# A nanobody against immunity protein 53

The most distinctive residue of the site was a lysine in a short helix near the target's C terminus, where aliphatic packing, hydrogen bonding and charge pairing met. The target was immunity protein 53 of a polymorphic toxin system from Bacteroidota, or possibly one domain of it, and the binder was a 120-residue nanobody. All structures and outcomes described here were predicted by computation, and none was measured.

Target sequence: MKIFISPLAKPDWAVDKDVFIEALRTNWKEVIINKIEDESRKYSFTWSITQNDKDVLEGKLDKDGSTFVLESEDYLLLYKCSLYCREFMPSTAHIIFYDENYSFNLELNDKLSKKDFIDVL

Starting nanobody: DVQLVESGGGLVQPGGSLRLSCAASGDTSRIILMGWYRQAPGKQRELVATIYPKGLANYADSVKGRFTISRDNAKNTVYLQMNSLRPEDTAVYYCNALSEGPGGEDIDYWGQGTLVTVSS

Structure prediction before any mutation:
Amino acid sequence: MKIFISPLAKPDWAVDKDVFIEALRTNWKEVIINKIEDESRKYSFTWSITQNDKDVLEGKLDKDGSTFVLESEDYLLLYKCSLYCREFMPSTAHIIFYDENYSFNLELNDKLSKKDFIDVL
Amino acid sequence: DVQLVESGGGLVQPGGSLRLSCAASGDTSRIILMGWYRQAPGKQRELVATIYPKGLANYADSVKGRFTISRDNAKNTVYLQMNSLRPEDTAVYYCNALSEGPGGEDIDYWGQGTLVTVSS
Repeated sequence: MKIFISPLAKPDWAVDKDVFIEALRTNWKEVIINKIEDESRKYSFTWSITQNDKDVLEGKLDKDGSTFVLESEDYLLLYKCSLYCREFMPSTAHIIFYDENYSFNLELNDKLSKKDFIDVL
Repeated sequence: DVQLVESGGGLVQPGGSLRLSCAASGDTSRIILMGWYRQAPGKQRELVATIYPKGLANYADSVKGRFTISRDNAKNTVYLQMNSLRPEDTAVYYCNALSEGPGGEDIDYWGQGTLVTVSS
């Protein structure tokens, strides 16, 4: 499943890339991070979480610092990583998650239960 | 509380097929993942397959292409279709449900198991 996590409205803020990357290294055992220095590229960095030499989750942050893209077949991990990404956005921002085809969209906040998240996927 | 009842186990020859069923009852509204595990004598319980509410399934490598997990959400029931059975598939098969507790904690529920014997 590929999902997008973005503000509902154009933000006046951006996720601090360097803070987020440092937190990834601290909180995730097997994470591979690729910085993208070319400002013409769509994403500023990517990361992947591995288990047994297999990628189980891939994440990206867009160059504007407002949209995360997550992809995983482990929906429990997808939920955990989604809430993790949310923590780096302003608590007052209206953040949604949605799929490529907009077959769902739902607010992502600290009141979203694991059940509610997984049931829409 | 969730109760899980397995059925469909039995004796089958190598190359044969069985279909296991697991009916969930009780407070099923918080179940987020269901699956099958198995335990052979003297071995640790191992994952066989899991399934999410909308049908995404995951399988152990040892059963890929031979076993199929499915679910009927209206009946709160999951199935394991086991084809091309081998003697090493002999085990007690347990249904599992992962539920979300009141505080967001993970709670695993287990059935009592159903025996599958594949005799060579």

Residues are numbered sequentially along each chain, without an antibody numbering scheme. The lysine was target K114, approached at the start by I32 of the binder's CDR1 and by E100, G104 and D106 of its CDR3. CDR1 also lay against target K115, while CDR2 reached from target E73 and Y75 across to I118, V120 and L121. In each round a script changed the binder, and the variant was compared with the best design so far, the incumbent.

## The CDR2 edge and the target's helical lysines

Round 1 changed L to Y at position 56 and N to T at position 58, both in CDR2. L56 had packed against target E73 and Y75, whereas N58 had only grazed E73. The variant came out level in the prediction and was not kept. The tyrosine preserved the packing and added a hydrogen bond to E73, while the threonine remained marginal. Small gains and losses elsewhere may have cancelled out.

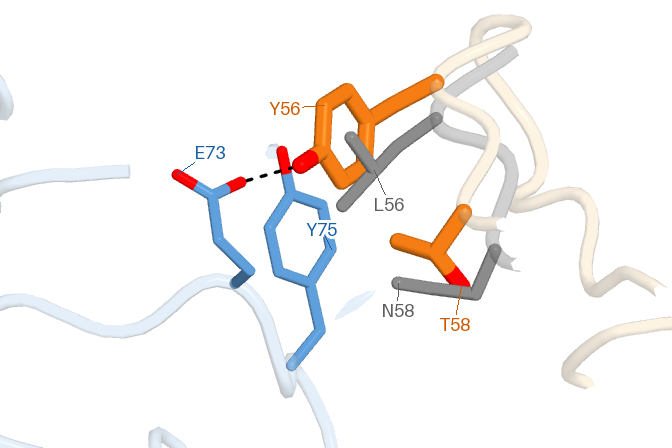
L to Y at position 56 and N to T at position 58 near target E73 and Y75, with old side chains gray, new ones orange and target residues blue. Only one of the repeated predictions is pictured each time, with dashes for its possible hydrogen bonds; only those that persist from model to model count as bonds in the text.

Round 2 combined I to V at position 31 in CDR1 with E to H at position 100 in CDR3. The backbone of I31 had hydrogen-bonded to target K115, and E100 had packed on target K114 and bonded to the backbone of both lysines. The pair was expected to hurt badly, and no reliable complex emerged. Losing a carboxylate suited to accepting backbone hydrogen bonds was a plausible cause, although neither change was tested alone.

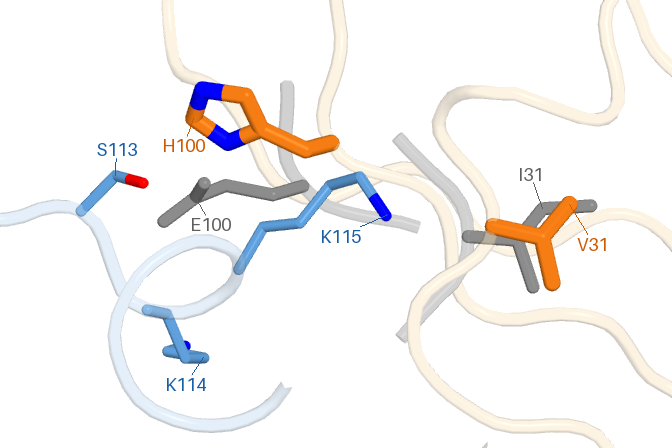
E to H at position 100 and I to V at position 31, with target S113, K114 and K115.

Round 3 changed L to G at position 56, removing the side chain that lay on target E73 and Y75. This design came out ahead in the prediction and became the incumbent. The glycine scarcely reached Y75, but binder N58 now bonded to the backbone of E73, and binder K54 packed on target V120. Glycine's small size and backbone freedom may have let CDR2 settle more favorably.

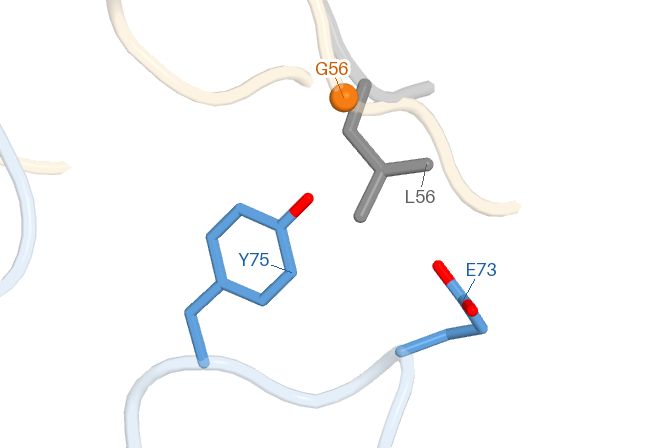
L to G at position 56, beside target E73 and Y75.

Round 4 altered a stretch of CDR1: R to K at position 30, I to Q at position 31 and I to H at position 32. R30 had packed on target K115, I31 had bonded to it through the backbone, and I32 now lay across target K114, K115 and I118. The variant fell far behind in the prediction, with no dependable placement on the target. Polar replacements may have suited this largely aliphatic surface poorly, but the blame could not be divided.

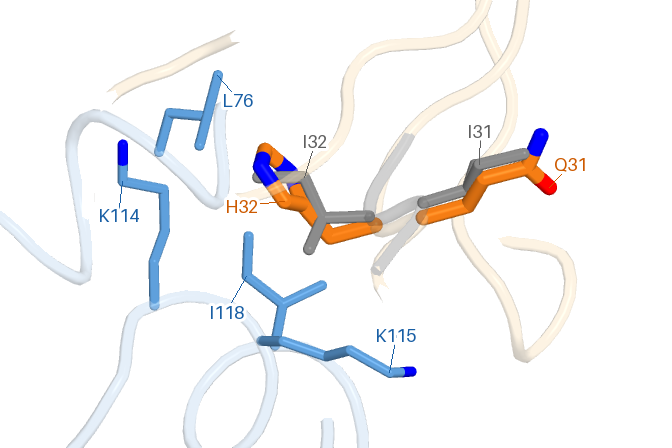
I to H at position 32 and I to Q at position 31, with target L76, K114, K115 and I118.

In round 5, I to R at position 32 accompanied N to G at position 58. The isoleucine had packed on target K114, K115 and I118, and the asparagine had bonded to the backbone of target E73. Together the changes were expected to hurt severely, and the binder's position became uncertain. An arginine beside two lysines could have been repelled, though the glycine may also have contributed.

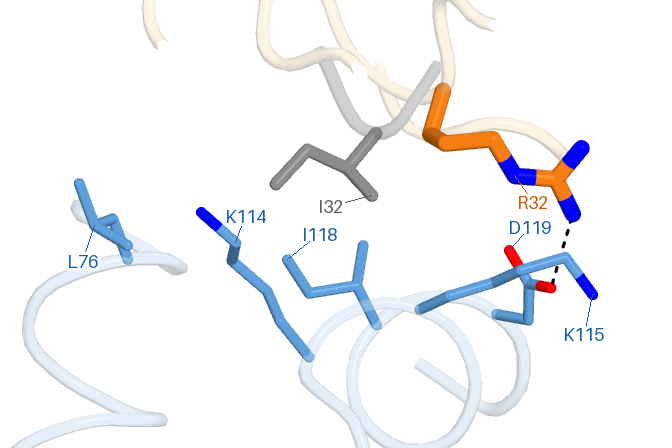
I to R at position 32, near target K114, K115 and I118.

## CDR3 and the loop leading into K114

Round 6 paired I to L at position 32 with G to R at position 104. I32 had rested on target K114, K115 and I118, and G104 in CDR3 had offered only a backbone hydrogen bond to K114. The combination was expected to help, and both changes were carried forward. Leucine kept the same packing partners. Arginine retained the backbone bond, packed on target K111 and bonded to the backbone of target D110 and K111, although binder S29 and L98 lost contacts. The long, hydrogen-donating side chain offered a likely explanation, but its effect was not separated from the leucine's.

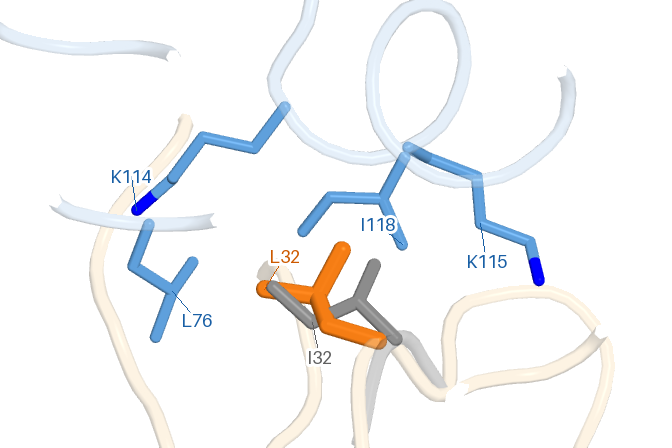
I to L at position 32, with target L76, K114, K115 and I118.

Round 7 introduced G to P at position 56 and R to Y at position 104. G56 had barely met target Y75, while R104 had engaged target D110, K111 and K114. The prediction placed this variant far behind. Proline packed on target E73 and Y75, and tyrosine lay on target S113, keeping the backbone bond to K114 but abandoning D110 and K111. CDR2 gained hydrogen bonds yet lost packing on target I118, V120 and L121. Either a stiffened loop or the missing arginine could have been responsible.

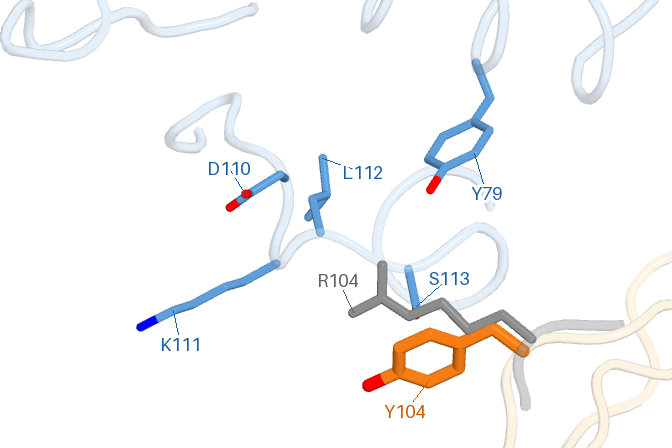
R to Y at position 104, with target Y79 and the stretch from D110 to S113.

## The surface between E73 and the C-terminal helix

Round 8 changed N to M at position 58, where the asparagine had bonded to the backbone of target E73. The prediction showed no real difference, and the incumbent stayed. Methionine packed along target E73 and D74, and binder Y52 picked up a bond to the E73 backbone, while binder L32 slipped off target I118. The exchange appeared to be roughly even.

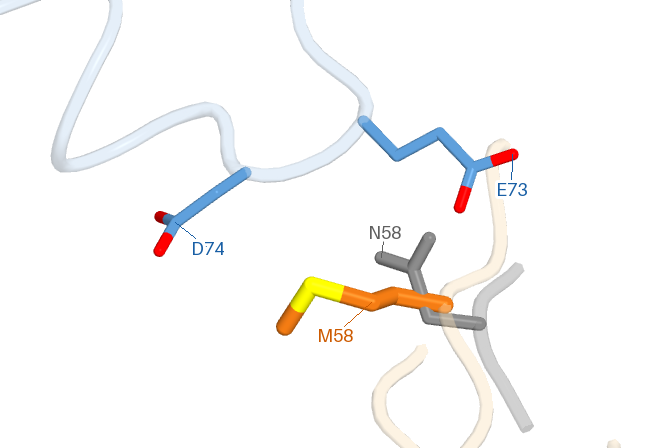
N to M at position 58, against target E73 and D74.

Round 9 made the changes R to G at position 30, N to M at position 58 and D to N at position 106. R30 had packed on target K115, N58 had bonded to target E73, and D106 had formed a salt bridge with target K114. The set was expected neither to help nor to hurt, and was dropped. Glycine hardly touched K115, methionine lay on E73 and D74, and N106 hydrogen-bonded to K114. Binder E100 gained a bond to target S113 and took over the salt bridge, perhaps compensating for the lost aspartate.

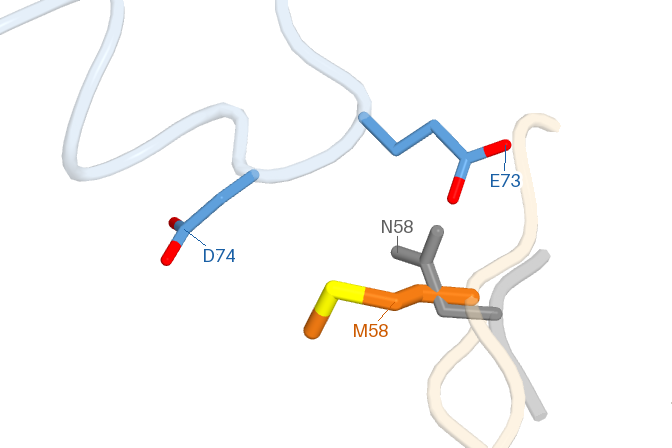
N to M at position 58, with target E73 and D74 alongside.

Round 10 tested Y to H at position 52 in CDR2. The tyrosine had packed between target Y75 and I118 and hydrogen-bonded to the Y75 backbone. Histidine came out far behind in the prediction, which yielded no trustworthy complex. Its smaller, more polar ring probably could not reproduce tyrosine's combination of reach and packing.

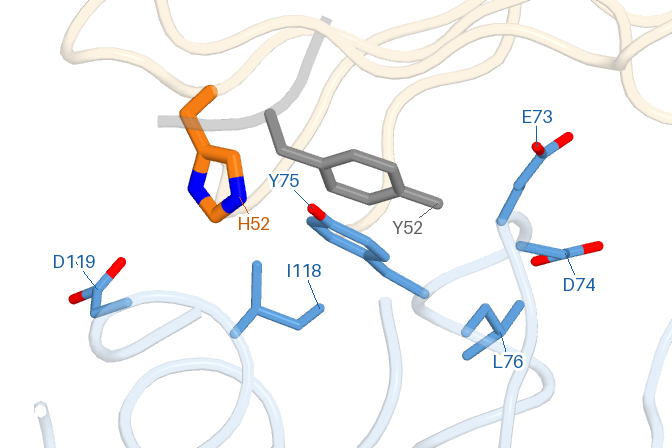
Y to H at position 52, among target E73 to L76 and I118.

Round 11 tried Y to W at position 52, again replacing the ring that contacted target Y75 and I118. This was expected to hurt greatly. Tryptophan packed on target D74, Y75, L76 and I118, but bonded to the backbone of E73 instead of Y75. Binder R30 and E100 also lost contacts with target K115. The larger ring may have shifted the binder, so that broader local packing came at a cost elsewhere.

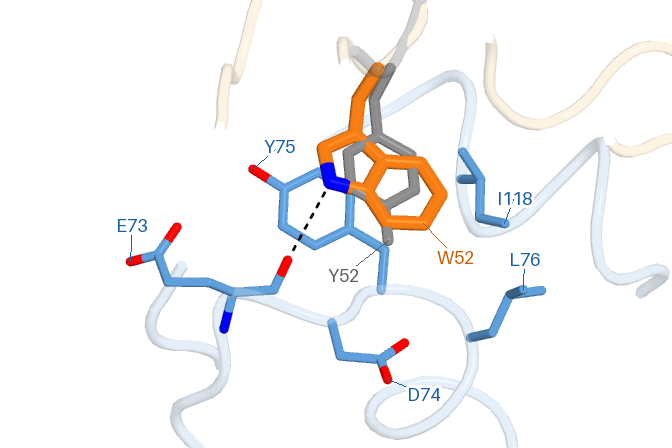
Y to W at position 52, with target E73 to L76 and I118.

Round 12 examined R to G at position 30 alone, removing a side chain that packed on target K115. The variant drew level in the prediction and was set aside. Glycine made only glancing contact with K115, suggesting that the arginine's packing had contributed little on balance.

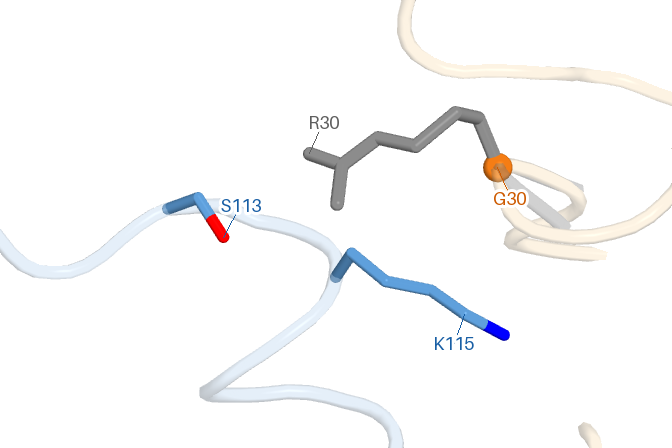
R to G at position 30, near target S113 and K115.

Round 13 brought together L to I at position 32, E to R at position 100 and R to K at position 104. L32 had packed on target K114, K115 and I118, E100 had bonded to the backbone of both lysines, and R104 had reached target D110, K111 and K114. The design came out far behind, with no convincing predicted pose. Isoleucine had been tolerated earlier, so suspicion fell on CDR3, especially the charge reversal beside K114, though this remained an inference.

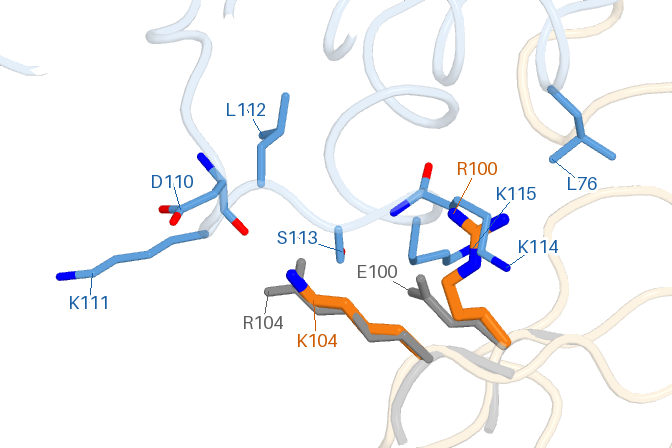
R to K at position 104 and E to R at position 100, overlaid on the earlier design's pose beside target D110 to K115.

Round 14 joined R to G at position 30 with N to M at position 58, replacing residues that had contacted target K115 and E73, respectively. No appreciable effect was predicted, and the incumbent remained. Glycine again skimmed K115, and methionine packed on E73 and D74. The changes appeared as neutral together as they had been apart.

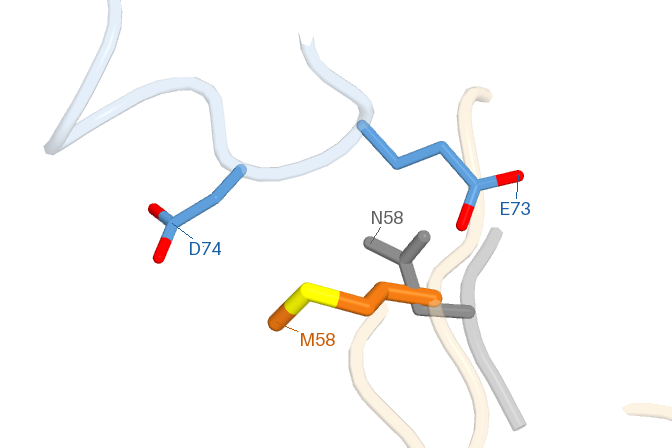
N to M at position 58, next to target E73 and D74.

Round 15 changed Y to T at position 52, the residue that packed on target Y75 and I118 and bonded to the Y75 backbone. The prediction put it far behind and could not place the binder with confidence. Threonine kept a hydroxyl but presumably lacked the reach and the aromatic surface. Taken with histidine and tryptophan, this suggested a preference for tyrosine's particular geometry.

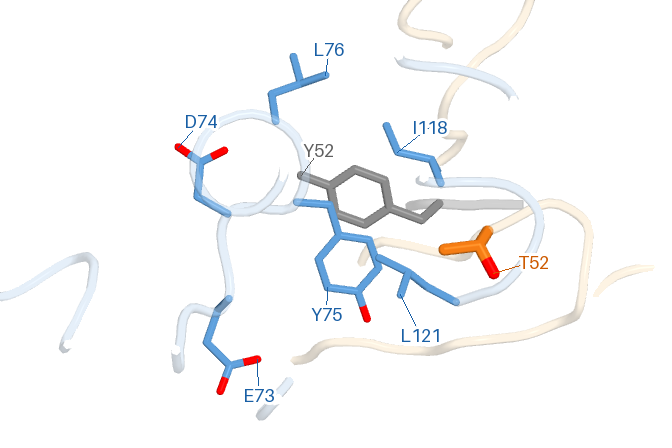
Y to T at position 52, with target E73 to L76, I118 and L121.

## Along CDR1 and CDR2

Round 16 changed M to R at position 34, a CDR1 residue with no persistent target contact. The variant came out about even in the prediction and was not adopted. Arginine also stayed clear of the target, which probably explained the indifference, though this said little about the nanobody's own stability.

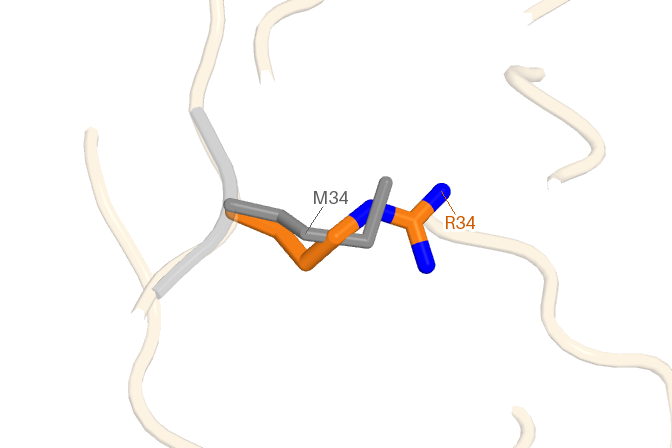
M to R at position 34, with no target residue close enough to be drawn.

Round 17 combined A to K at position 57, N to M at position 58 and D to N at position 106. A57 had made no lasting contact, N58 had bonded to the backbone of target E73, and D106 had paired with target K114. The design came out ahead in the prediction and replaced the incumbent. K57 brushed E73, M58 packed on E73 and D74, and N106 hydrogen-bonded to K114. Binder S29 and Y52 gained hydrogen bonds, and framework D61 met the target's K54, while L32 left target I118. The other two changes had been neutral in round 9, hinting that a lysine near acidic E73 helped, but it was never tested alone.

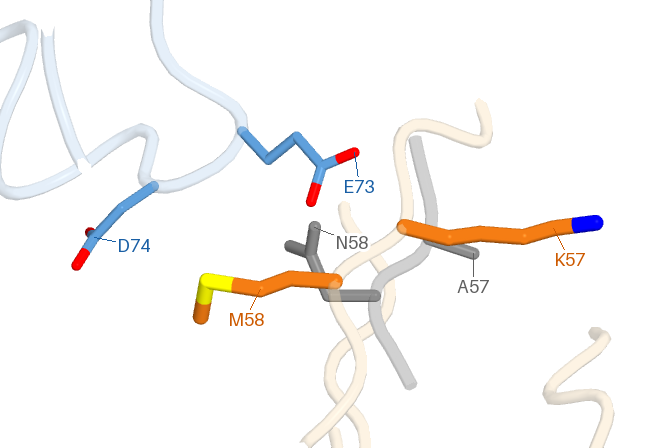
N to M at position 58 and A to K at position 57, beside target E73 and D74.

Round 18 paired R to Q at position 30 with L to G at position 32. R30 had packed on target K115, and L32 on both K114 and K115. The changes were expected to hurt heavily, leaving no credible pose. Since position 30 had tolerated even glycine, loss of the leucine's packing was the likelier cause.

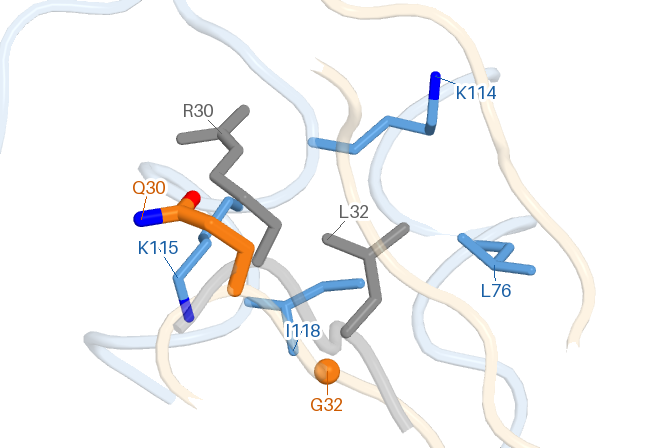
L to G at position 32 and R to Q at position 30, overlaid on the earlier design's pose with target L76, K114, K115 and I118.

## The interface as a whole

The best design was that of round 17, which came out far ahead of the start and had a confidently predicted interface. It carried L32, G56, K57, M58, R104 and N106 as its differences from the starting binder.

Final nanobody: DVQLVESGGGLVQPGGSLRLSCAASGDTSRILLMGWYRQAPGKQRELVATIYPKGGKMYADSVKGRFTISRDNAKNTVYLQMNSLRPEDTAVYYCNALSEGPGRENIDYWGQGTLVTVSS

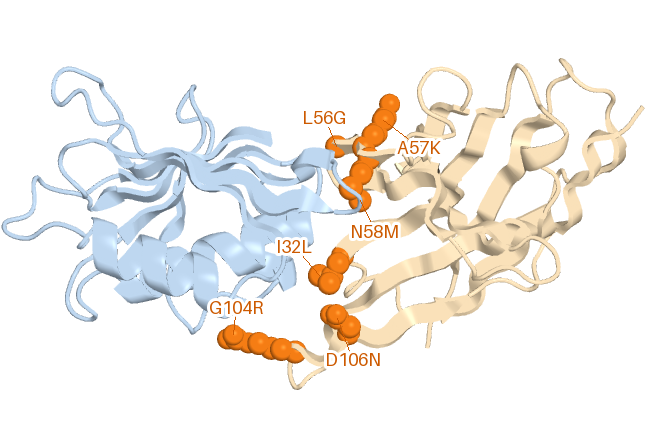
The final complex, with the target pale blue, the binder pale orange and side chains that differ from the start shown as orange spheres.

The predictions favored a binder that surrounded target K114 and K115. They pointed to an aliphatic side chain at position 32 for the lysine stems, glutamate at position 100 for the backbone and the charge of K114, and arginine at position 104 for the backbone of target D110 and K111. This evidence came from combined changes. Position 106 accepted aspartate or asparagine, and position 30 needed no side chain.

On the CDR2 side, the clearest predicted preferences were tyrosine at position 52, against target Y75, and glycine over leucine at position 56. Binder P53 and K54 covered target I118, V120 and L121, and binder L33 and L98 covered target L76, but none of these was varied. Lysine at position 57 with methionine at position 58 suited the edge at target E73 and D74, at least alongside N106.

The predictions argued against replacing Y52 with a smaller or larger side chain. Less directly, they disfavored polar residues or glycine at position 32, histidine or arginine at position 100, and proline at position 56 combined with tyrosine at position 104.